Side-chain swaps in a minibinder against HypA

The target is the bacterial hydrogenase maturation nickel metallochaperone HypA.

Target sequence: MHDIHVANKVYKLILEYAQKAKIEIVKKIEIDLGSIVEHGANISAENLEFNLKMLGRGFFPDDIQININKVTGSDWKLVSISGD

Starting binder sequence: SPLNQLPDYDAMTLDEYVLFFLRFMKREGLLPKFIRIVENDLAQAREDGDPFAAELRFEFARILKKLHAGEPVAEAVRLLKRAYERVEAKEKAQ

Modelled complex:
């Protein structure tokens, strides 16, 4: 299940950066998402956003802004997070 | 237990991750929304002419619908694992 594994990797990186940046409430996340993430499995921005919100349920605020930009290439990148 | 508790994915198998998320989605009533998203992904894979992605999305949606209809989570996990392995083997053989 590439969808869930990719989302879990992204989510763990978000938590790591929030901890390092001392952000207690993550309000905005920006992600660049390539067309082929791992071994021919393409993941839509909607699929990734759904799984991130599921993983972050009870931790992310209900009005969290998750911006996922489809980009060229075969990888993903956590561009930024911000909050309080 | 907290809903956002992170598993250590370095220590978990694929089956353990899938079991966790399917159980959670069923408990929280999220399966209908996720099925719709997977069906949209299937339509996109067909439009893109990607037969392996389309087969994976078709199997995923079909098995999620069975889970939503009452099939045990453990059976859904077994079916998903077999479908993923079958399609991946076909893709590598191409």
């Amino acid at each position: 299940m590439h969808d869930i594994h990719v989302a879990n990797k992204v989510y763990k990186l978000i938590l790591e950066y929030a901890q390092k940046a001392k952000i207690e409430i993550v309000k905005k996340i920006e992600i660049d998402l390539g067309s082929i993430v791992e071994h021919g499995a393409n993941i839509s921005a909607e699929n990734l956003e759904f799984n991130l919100k599921m993983l972050g349920r009870g931790f992310f605020p209900d009005d969290i802004q998750i911006n996922i930009n489809k980009v060229t290439g075969s990888d993903w990148k956590l561009v930024s997070i911000s909050g309080d | 237990s907290p809903l956002n508790q992170l598993p250590d994915y370095d220590a978990m198998t694929l089956d353990e991750y899938v079991l966790f998320f399917l159980r959670f989605m069923k408990r929280e009533g999220l399966l209908p929304k996720f099925i719709r998203i997977v069906e949209n992904d299937l339509a996109q894979a067909r439009e893109d002419g990607d037969p392996f992605a389309a087969e994976l999305r078709f199997e995923f949606a079909r098995i999620l619908k069975k889970l939503h209809a009452g099939e045990p989570v453990a059976e859904a996990v077994r079916l998903l694992k077999r479908a993923y392995e079958r399609v991946e083997a076909k893709e590598k053989a191409q």

All structures and outcomes here come from computational prediction, and none is measured in an experiment.

The starting binder's Leu3, in a loop, has no steady target contact, while Met25 in helix 2 rests against HypA's Phe50 and Met54. Does tryptophan in place of Leu3, with phenylalanine in place of Met25, cost any binding? Yes, predicted binding drops. Trp3 only grazes target Gln19, and Phe25 keeps the same partners, but binder Phe21 loses target Met54. The rigid new ring may crowd this patch, though either swap could be responsible.

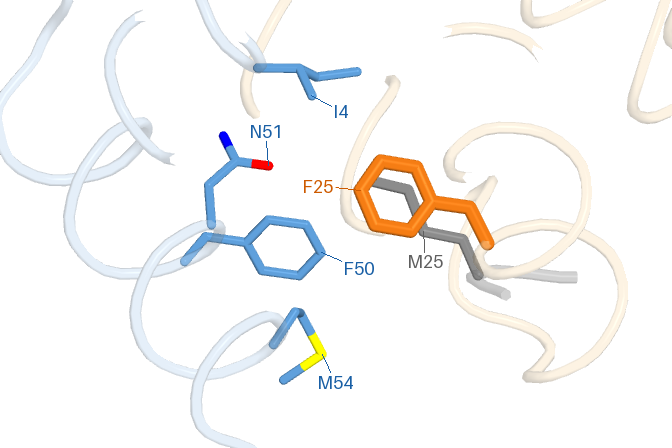
Phenylalanine in place of Met25, with the old side chain gray, the new one orange, and target Ile4, Phe50, Asn51 and Met54 blue. Here and below, any dashes link polar atoms that lie close in one sampled model; the discussion ignores those that don't recur across predictions.

The starting design remains the current lead. Its Ile37, in helix 3, lies against target Glu46, Asn47 and Phe50. Would valine in place of Ile37 make it bind any differently? Yes, more weakly in the prediction. The mutant cannot be placed reliably on HypA, but losing a methyl group plausibly loosens the fit.

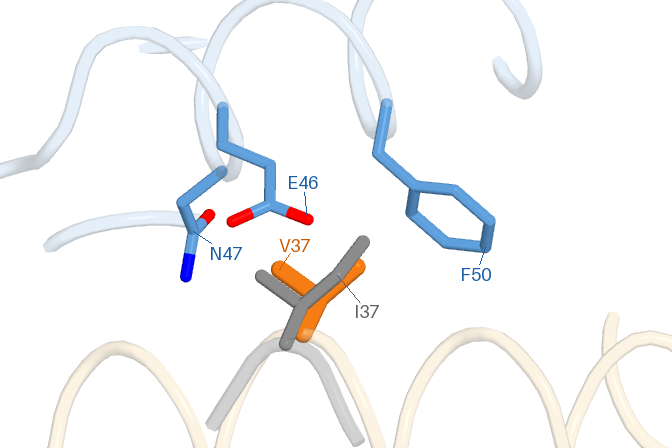
Valine in place of Ile37, beside target Glu46, Asn47 and Phe50.

Binder Phe34 in helix 3 touches target Phe50. Binder Arg57 in helix 4 forms a salt bridge with target Asp3 and a hydrogen bond to the backbone of Asn42. Does leucine in place of Phe34, with phenylalanine in place of Arg57, strengthen binding? No, computed binding gets far weaker, and the arrangement of the complex is uncertain. An aromatic contact and a charge pair are disturbed together, so this mutant cannot separate their effects.

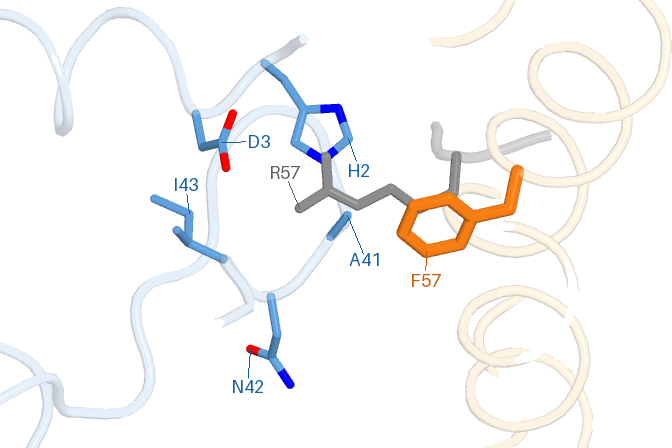
Phenylalanine in place of binder Arg57, near target His2, Asp3, Ala41, Asn42 and Ile43.

At the same two binder positions, does leucine in place of Phe34, with tyrosine in place of Arg57, enhance binding? No, it greatly reduces predicted binding, again without a dependable structure. Tyrosine can form hydrogen bonds, but it offers target Asp3 no positive charge, which may be part of the problem.

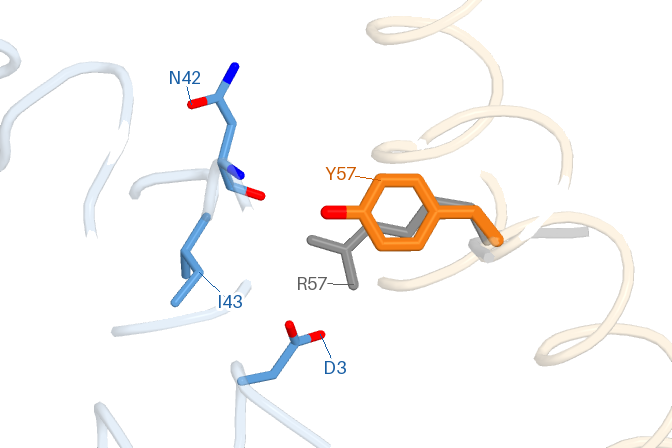
Tyrosine in place of binder Arg57, overlaid on the earlier design's pose, with target Asp3, Asn42 and Ile43.

Would phenylalanine in place of binder Arg57 alone be preferred over the current lead? No, the lead is predicted to bind far better. The new contacts are uncertain, but this swap suffices for a large loss, probably because a neutral ring cannot replace arginine's bonds to target Asp3 and Asn42.

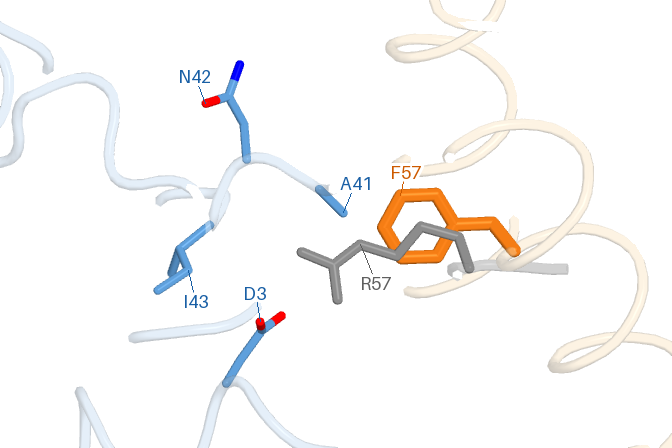
Phenylalanine in place of binder Arg57, with target Asp3, Ala41, Asn42 and Ile43.

In binder helix 2, Tyr17 leans on target His5, and Glu28 forms a salt bridge with the target's own Arg57. Does phenylalanine in place of Tyr17, with arginine in place of Glu28, cost anything? No, modelled binding holds. Phe17 meets target Ile4, Asn8 and Leu55, while Arg28 faces a like charge in target Arg57. Either that salt bridge matters little or the ring's new packing offsets its loss. Neither swap is kept.

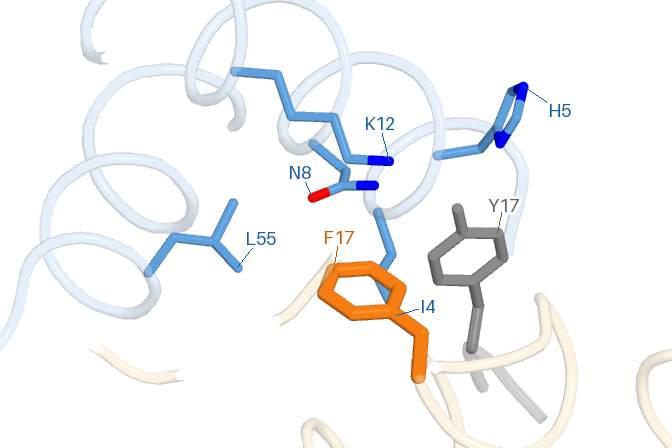
Phenylalanine in place of Tyr17, among target Ile4, His5, Asn8, Lys12 and Leu55.

Would leucine in place of binder Ile37, the residue against target Glu46, Asn47 and Phe50, change binding? Yes, it is expected to weaken, and no trustworthy structure emerges. Leucine matches isoleucine in size, so this result and the valine one suggest that both bulk and branching matter here.

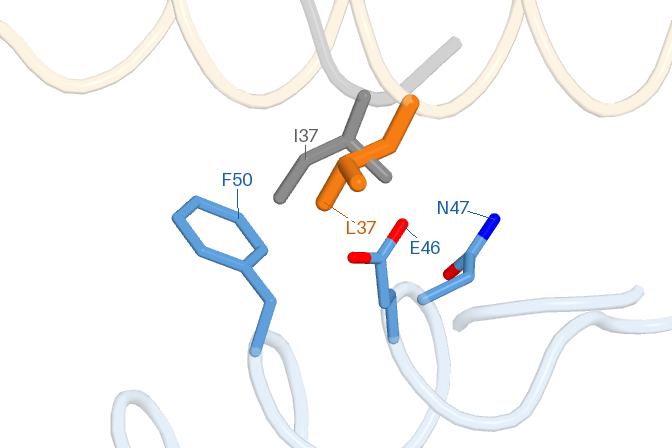
Leucine in place of Ile37, beside target Glu46, Asn47 and Phe50.

The binder's loop residue Leu6 contacts target Tyr11 and Leu15, and its Phe34 contacts target Phe50. Does methionine in place of Leu6, with leucine in place of Phe34, strengthen binding? No, predicted binding is far weaker, with contacts too uncertain to read. Every mutant containing Leu34 fares badly, hinting that the ring matters, but each also carries another swap.

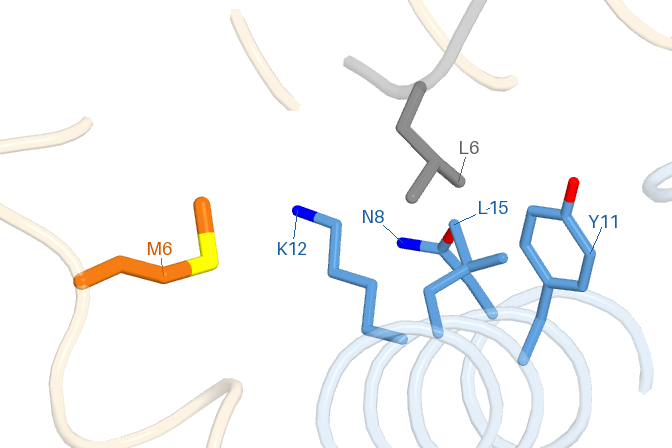
Methionine in place of Leu6, overlaid on the earlier design's pose, with target Asn8, Tyr11, Lys12 and Leu15.

Binder Phe24 in helix 2 sits against target Met54 and Arg57. Does tryptophan in place of Phe24 enhance binding? No, it reduces computed binding. Trp24 keeps both partners and reaches target Phe50, but the binder shifts and its Phe21 loses target Ile4 and Leu55. The larger ring seems to gain contact at its neighbour's expense.

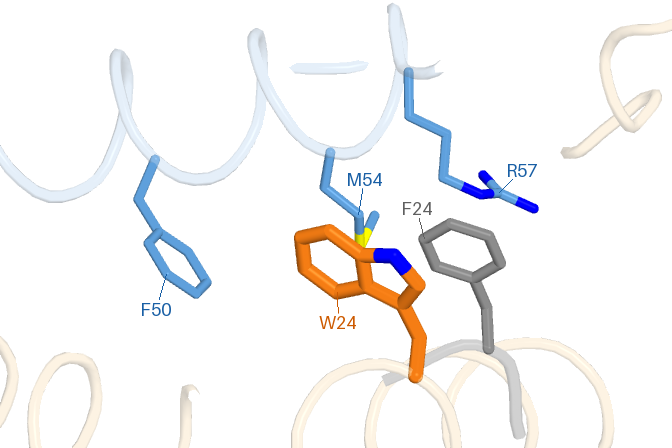
Tryptophan in place of Phe24, with target Phe50, Met54 and Arg57.

Binder Tyr84 in helix 5 lies against target His2 and hydrogen-bonds to it. Would aspartate in place of Tyr84, with leucine in place of Phe24 beside target Met54 and Arg57, be preferred over the current lead? Yes, this mutant is predicted to bind better, and it becomes the current lead. Leu24 keeps only Met54, Asp84 brushes target Met1 and His2, and binder Val18 and Phe60 now reach target Ile4. Smaller side chains may let the surfaces settle together, though neither swap can be credited alone.

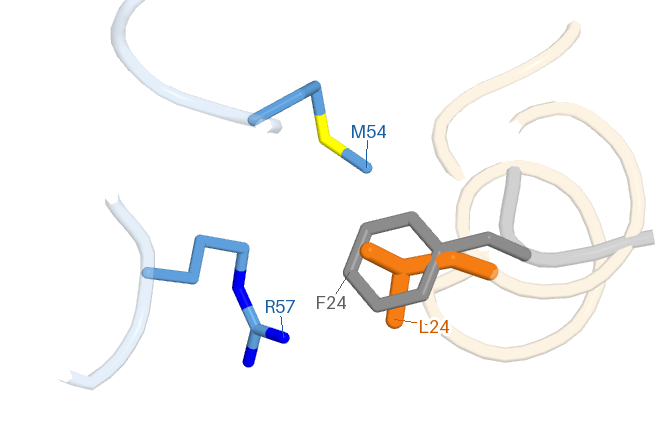
Leucine in place of Phe24, with target Met54 and Arg57.

Binder Arg57 still bonds to target Asp3 and the Asn42 backbone. Does leucine in place of this arginine cost any binding? Yes, predicted binding falls. Leu57 finds no steady partner, the binder moves, and its Asp41 loses a hydrogen bond to target Asn47. As with the aromatic replacements, the missing charged group is the likely cause.

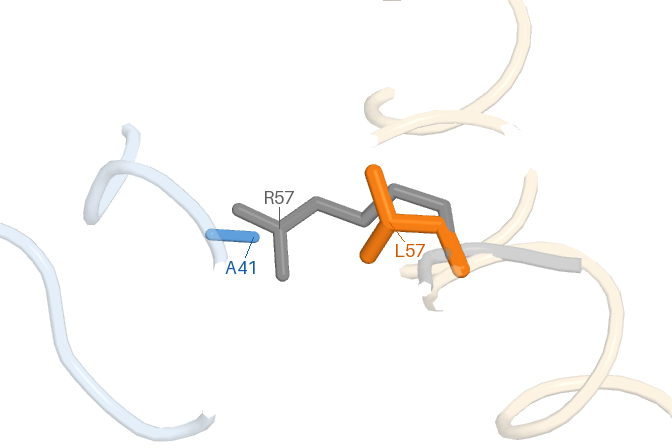
Leucine in place of binder Arg57 near target Ala41, with the old binder overlaid on the new pose.

Binder Glu91 in helix 5 only skims target His39. Would arginine in place of Glu91 leave binding any different? No, it is essentially unchanged in the prediction, and the swap is dropped. Arg91 makes no lasting contact, which suggests that this position contributes little.

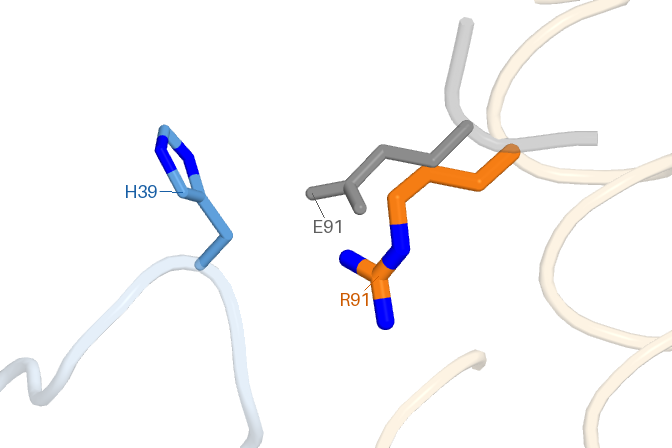
Arginine in place of Glu91, near target His39.

Binder Asp84 lightly touches target Met1 and His2. Does glutamate in place of Asp84 strengthen binding? No, modelled binding stays about the same, and aspartate remains. Glu84 touches the same pair just as lightly, so the extra reach apparently adds nothing.

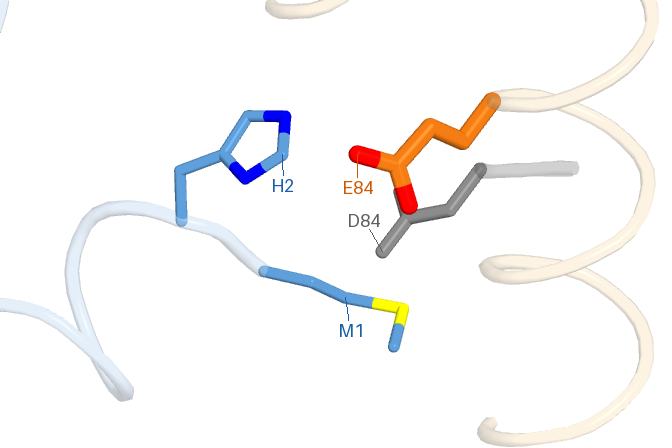
Glutamate in place of Asp84, near target Met1 and His2.

Binder Lys33 in helix 3 lies along target Phe50, while the binder's loop residue Asp50 grazes target Gly40. Does methionine in place of Lys33, with serine in place of Asp50, enhance binding? No, it sharply reduces predicted binding. Met33 keeps Phe50 and Ser50 hydrogen-bonds to the Gly40 backbone, but binder Arg57 loses its salt bridge to target Asp3. That indirect loss may explain the drop, although it cannot be assigned to either swap.

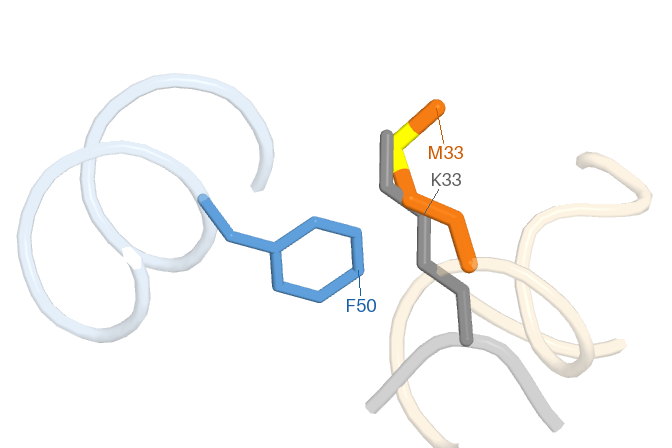
Methionine in place of Lys33, beside target Phe50.

In the current lead's opening loop, Pro2 has faint contact with target Glu24, as Leu6 now does with target Tyr11, Leu15 and Leu55. Would asparagine in place of Pro2, with phenylalanine in place of Leu6, be preferred? No, neither design is predicted to bind better, so the lead stands. Asn2 meets target Phe59, and Phe6 settles against Tyr11 and Leu15. Added packing may be worth little on a loop that is probably flexible.

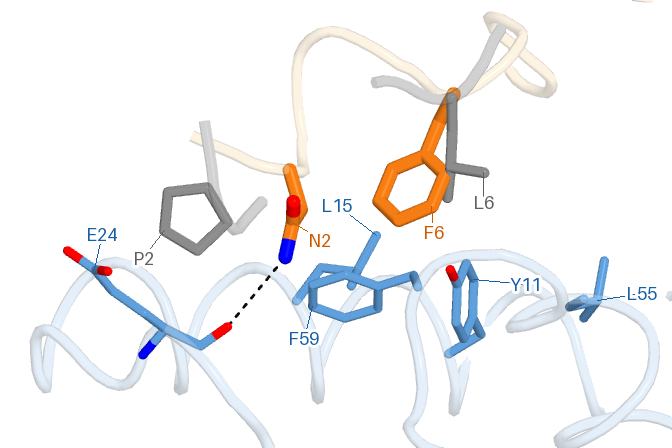
Phenylalanine in place of Leu6 and asparagine in place of Pro2, with target Tyr11, Leu15, Glu24, Leu55 and Phe59.

Binder Val18 in helix 2 nestles against target Met1 and Ile4. Does lysine in place of Val18 cost anything? Yes, computed binding weakens. Lys18 keeps Met1, but both it and binder Phe60 lose Ile4. A long, charged side chain probably suits this nonpolar patch poorly.

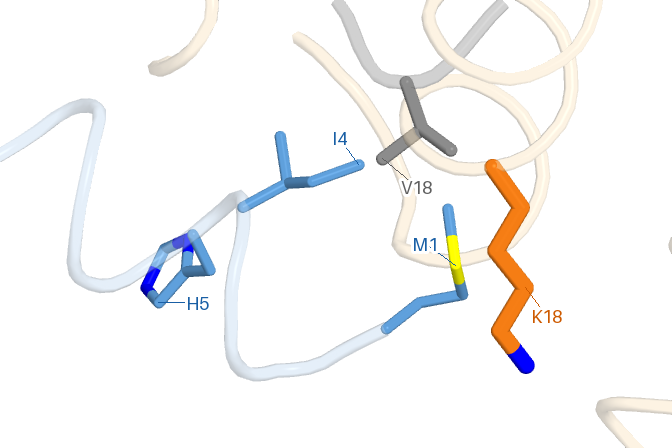
Lysine in place of Val18, with target Met1, Ile4 and His5.

Binder Leu14 in helix 2 rests on target His5 in the current lead. Would aspartate in place of Leu14 make it bind any differently? Yes, far more strongly in the prediction, and this mutant becomes the current lead. Asp14 still touches His5. Binder Tyr17 gains contact with His5 and a hydrogen bond to the target's Ile4 backbone, and binder Tyr9 gains one to target Asn8. A small polar acid may suit the histidine better and let both tyrosines settle into place.

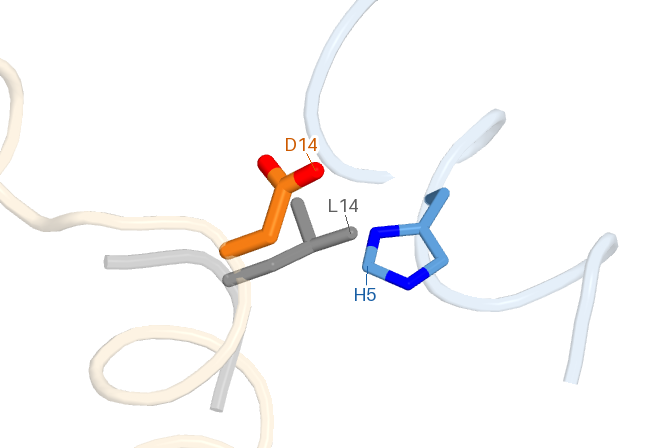
Aspartate in place of Leu14, beside target His5.

Binder Tyr17 now lies against target Ile4, His5 and Asn8 as well as making that backbone bond, and binder Phe60 in helix 4 covers target Met1 and Ile4. Does leucine in place of Tyr17, with glutamine in place of Phe60, strengthen binding? No, predicted binding stays about the same, and neither swap is kept. Leu17 retains packing with Ile4 and Asn8, and Gln60 with Met1. Binder Tyr9 trades its hydrogen bond to Asn8 for one to the target's Leu55 backbone, a rearrangement that may offset the losses.

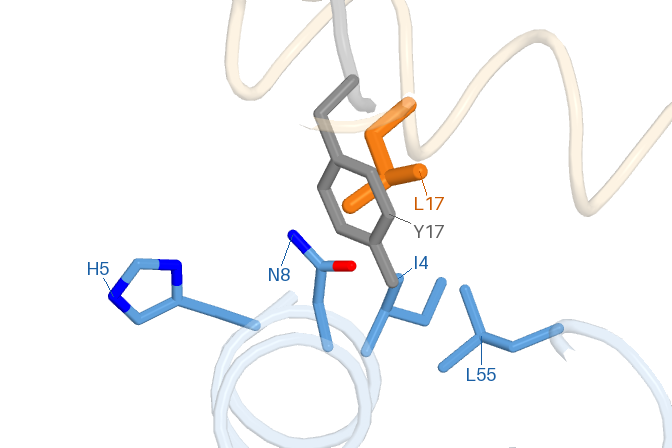
Leucine in place of Tyr17, among target Ile4, His5, Asn8 and Leu55.

The best design overall carries aspartate in place of Leu14, leucine in place of Phe24 and aspartate in place of Tyr84. It is predicted to bind far better than the start, with a confidently modelled interface.

Final binder sequence: SPLNQLPDYDAMTDDEYVLFFLRLMKREGLLPKFIRIVENDLAQAREDGDPFAAELRFEFARILKKLHAGEPVAEAVRLLKRADERVEAKEKAQ

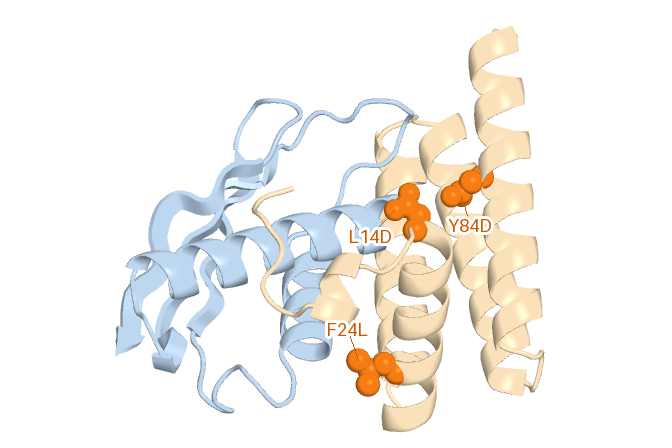
The final complex, with HypA pale blue, the binder pale orange, and side chains that differ from the start as orange spheres.

Against HypA, the predictions favor a nonpolar contact surface supported by well-placed polar groups. The clearest polar preferences are arginine at binder position 57, bonding to target Asp3 and the Asn42 backbone, and aspartate over leucine at position 14, beside target His5. Binder Asp41 also hydrogen-bonds to target Ser44 and Asn47, though no swap tests it.

For packing, they favor isoleucine at binder position 37, against target Glu46, Asn47 and Phe50, and a compact nonpolar residue such as valine at 18, against target Met1 and Ile4. Binder Phe21, Met25 and Phe34 cover the patch around target Phe50 and Met54, although their separate contributions are unresolved. Leucine at 24 is favored together with either acid at 84, while the swaps tried at binder positions 2, 17, 28, 60 and 91 are tolerated, mostly in pairs.

The predictions argue against a neutral aromatic or aliphatic side chain at binder position 57, valine or leucine at 37, lysine at 18 and tryptophan at 24. They also warn against changes that add a local contact while disturbing the salt bridge to target Asp3.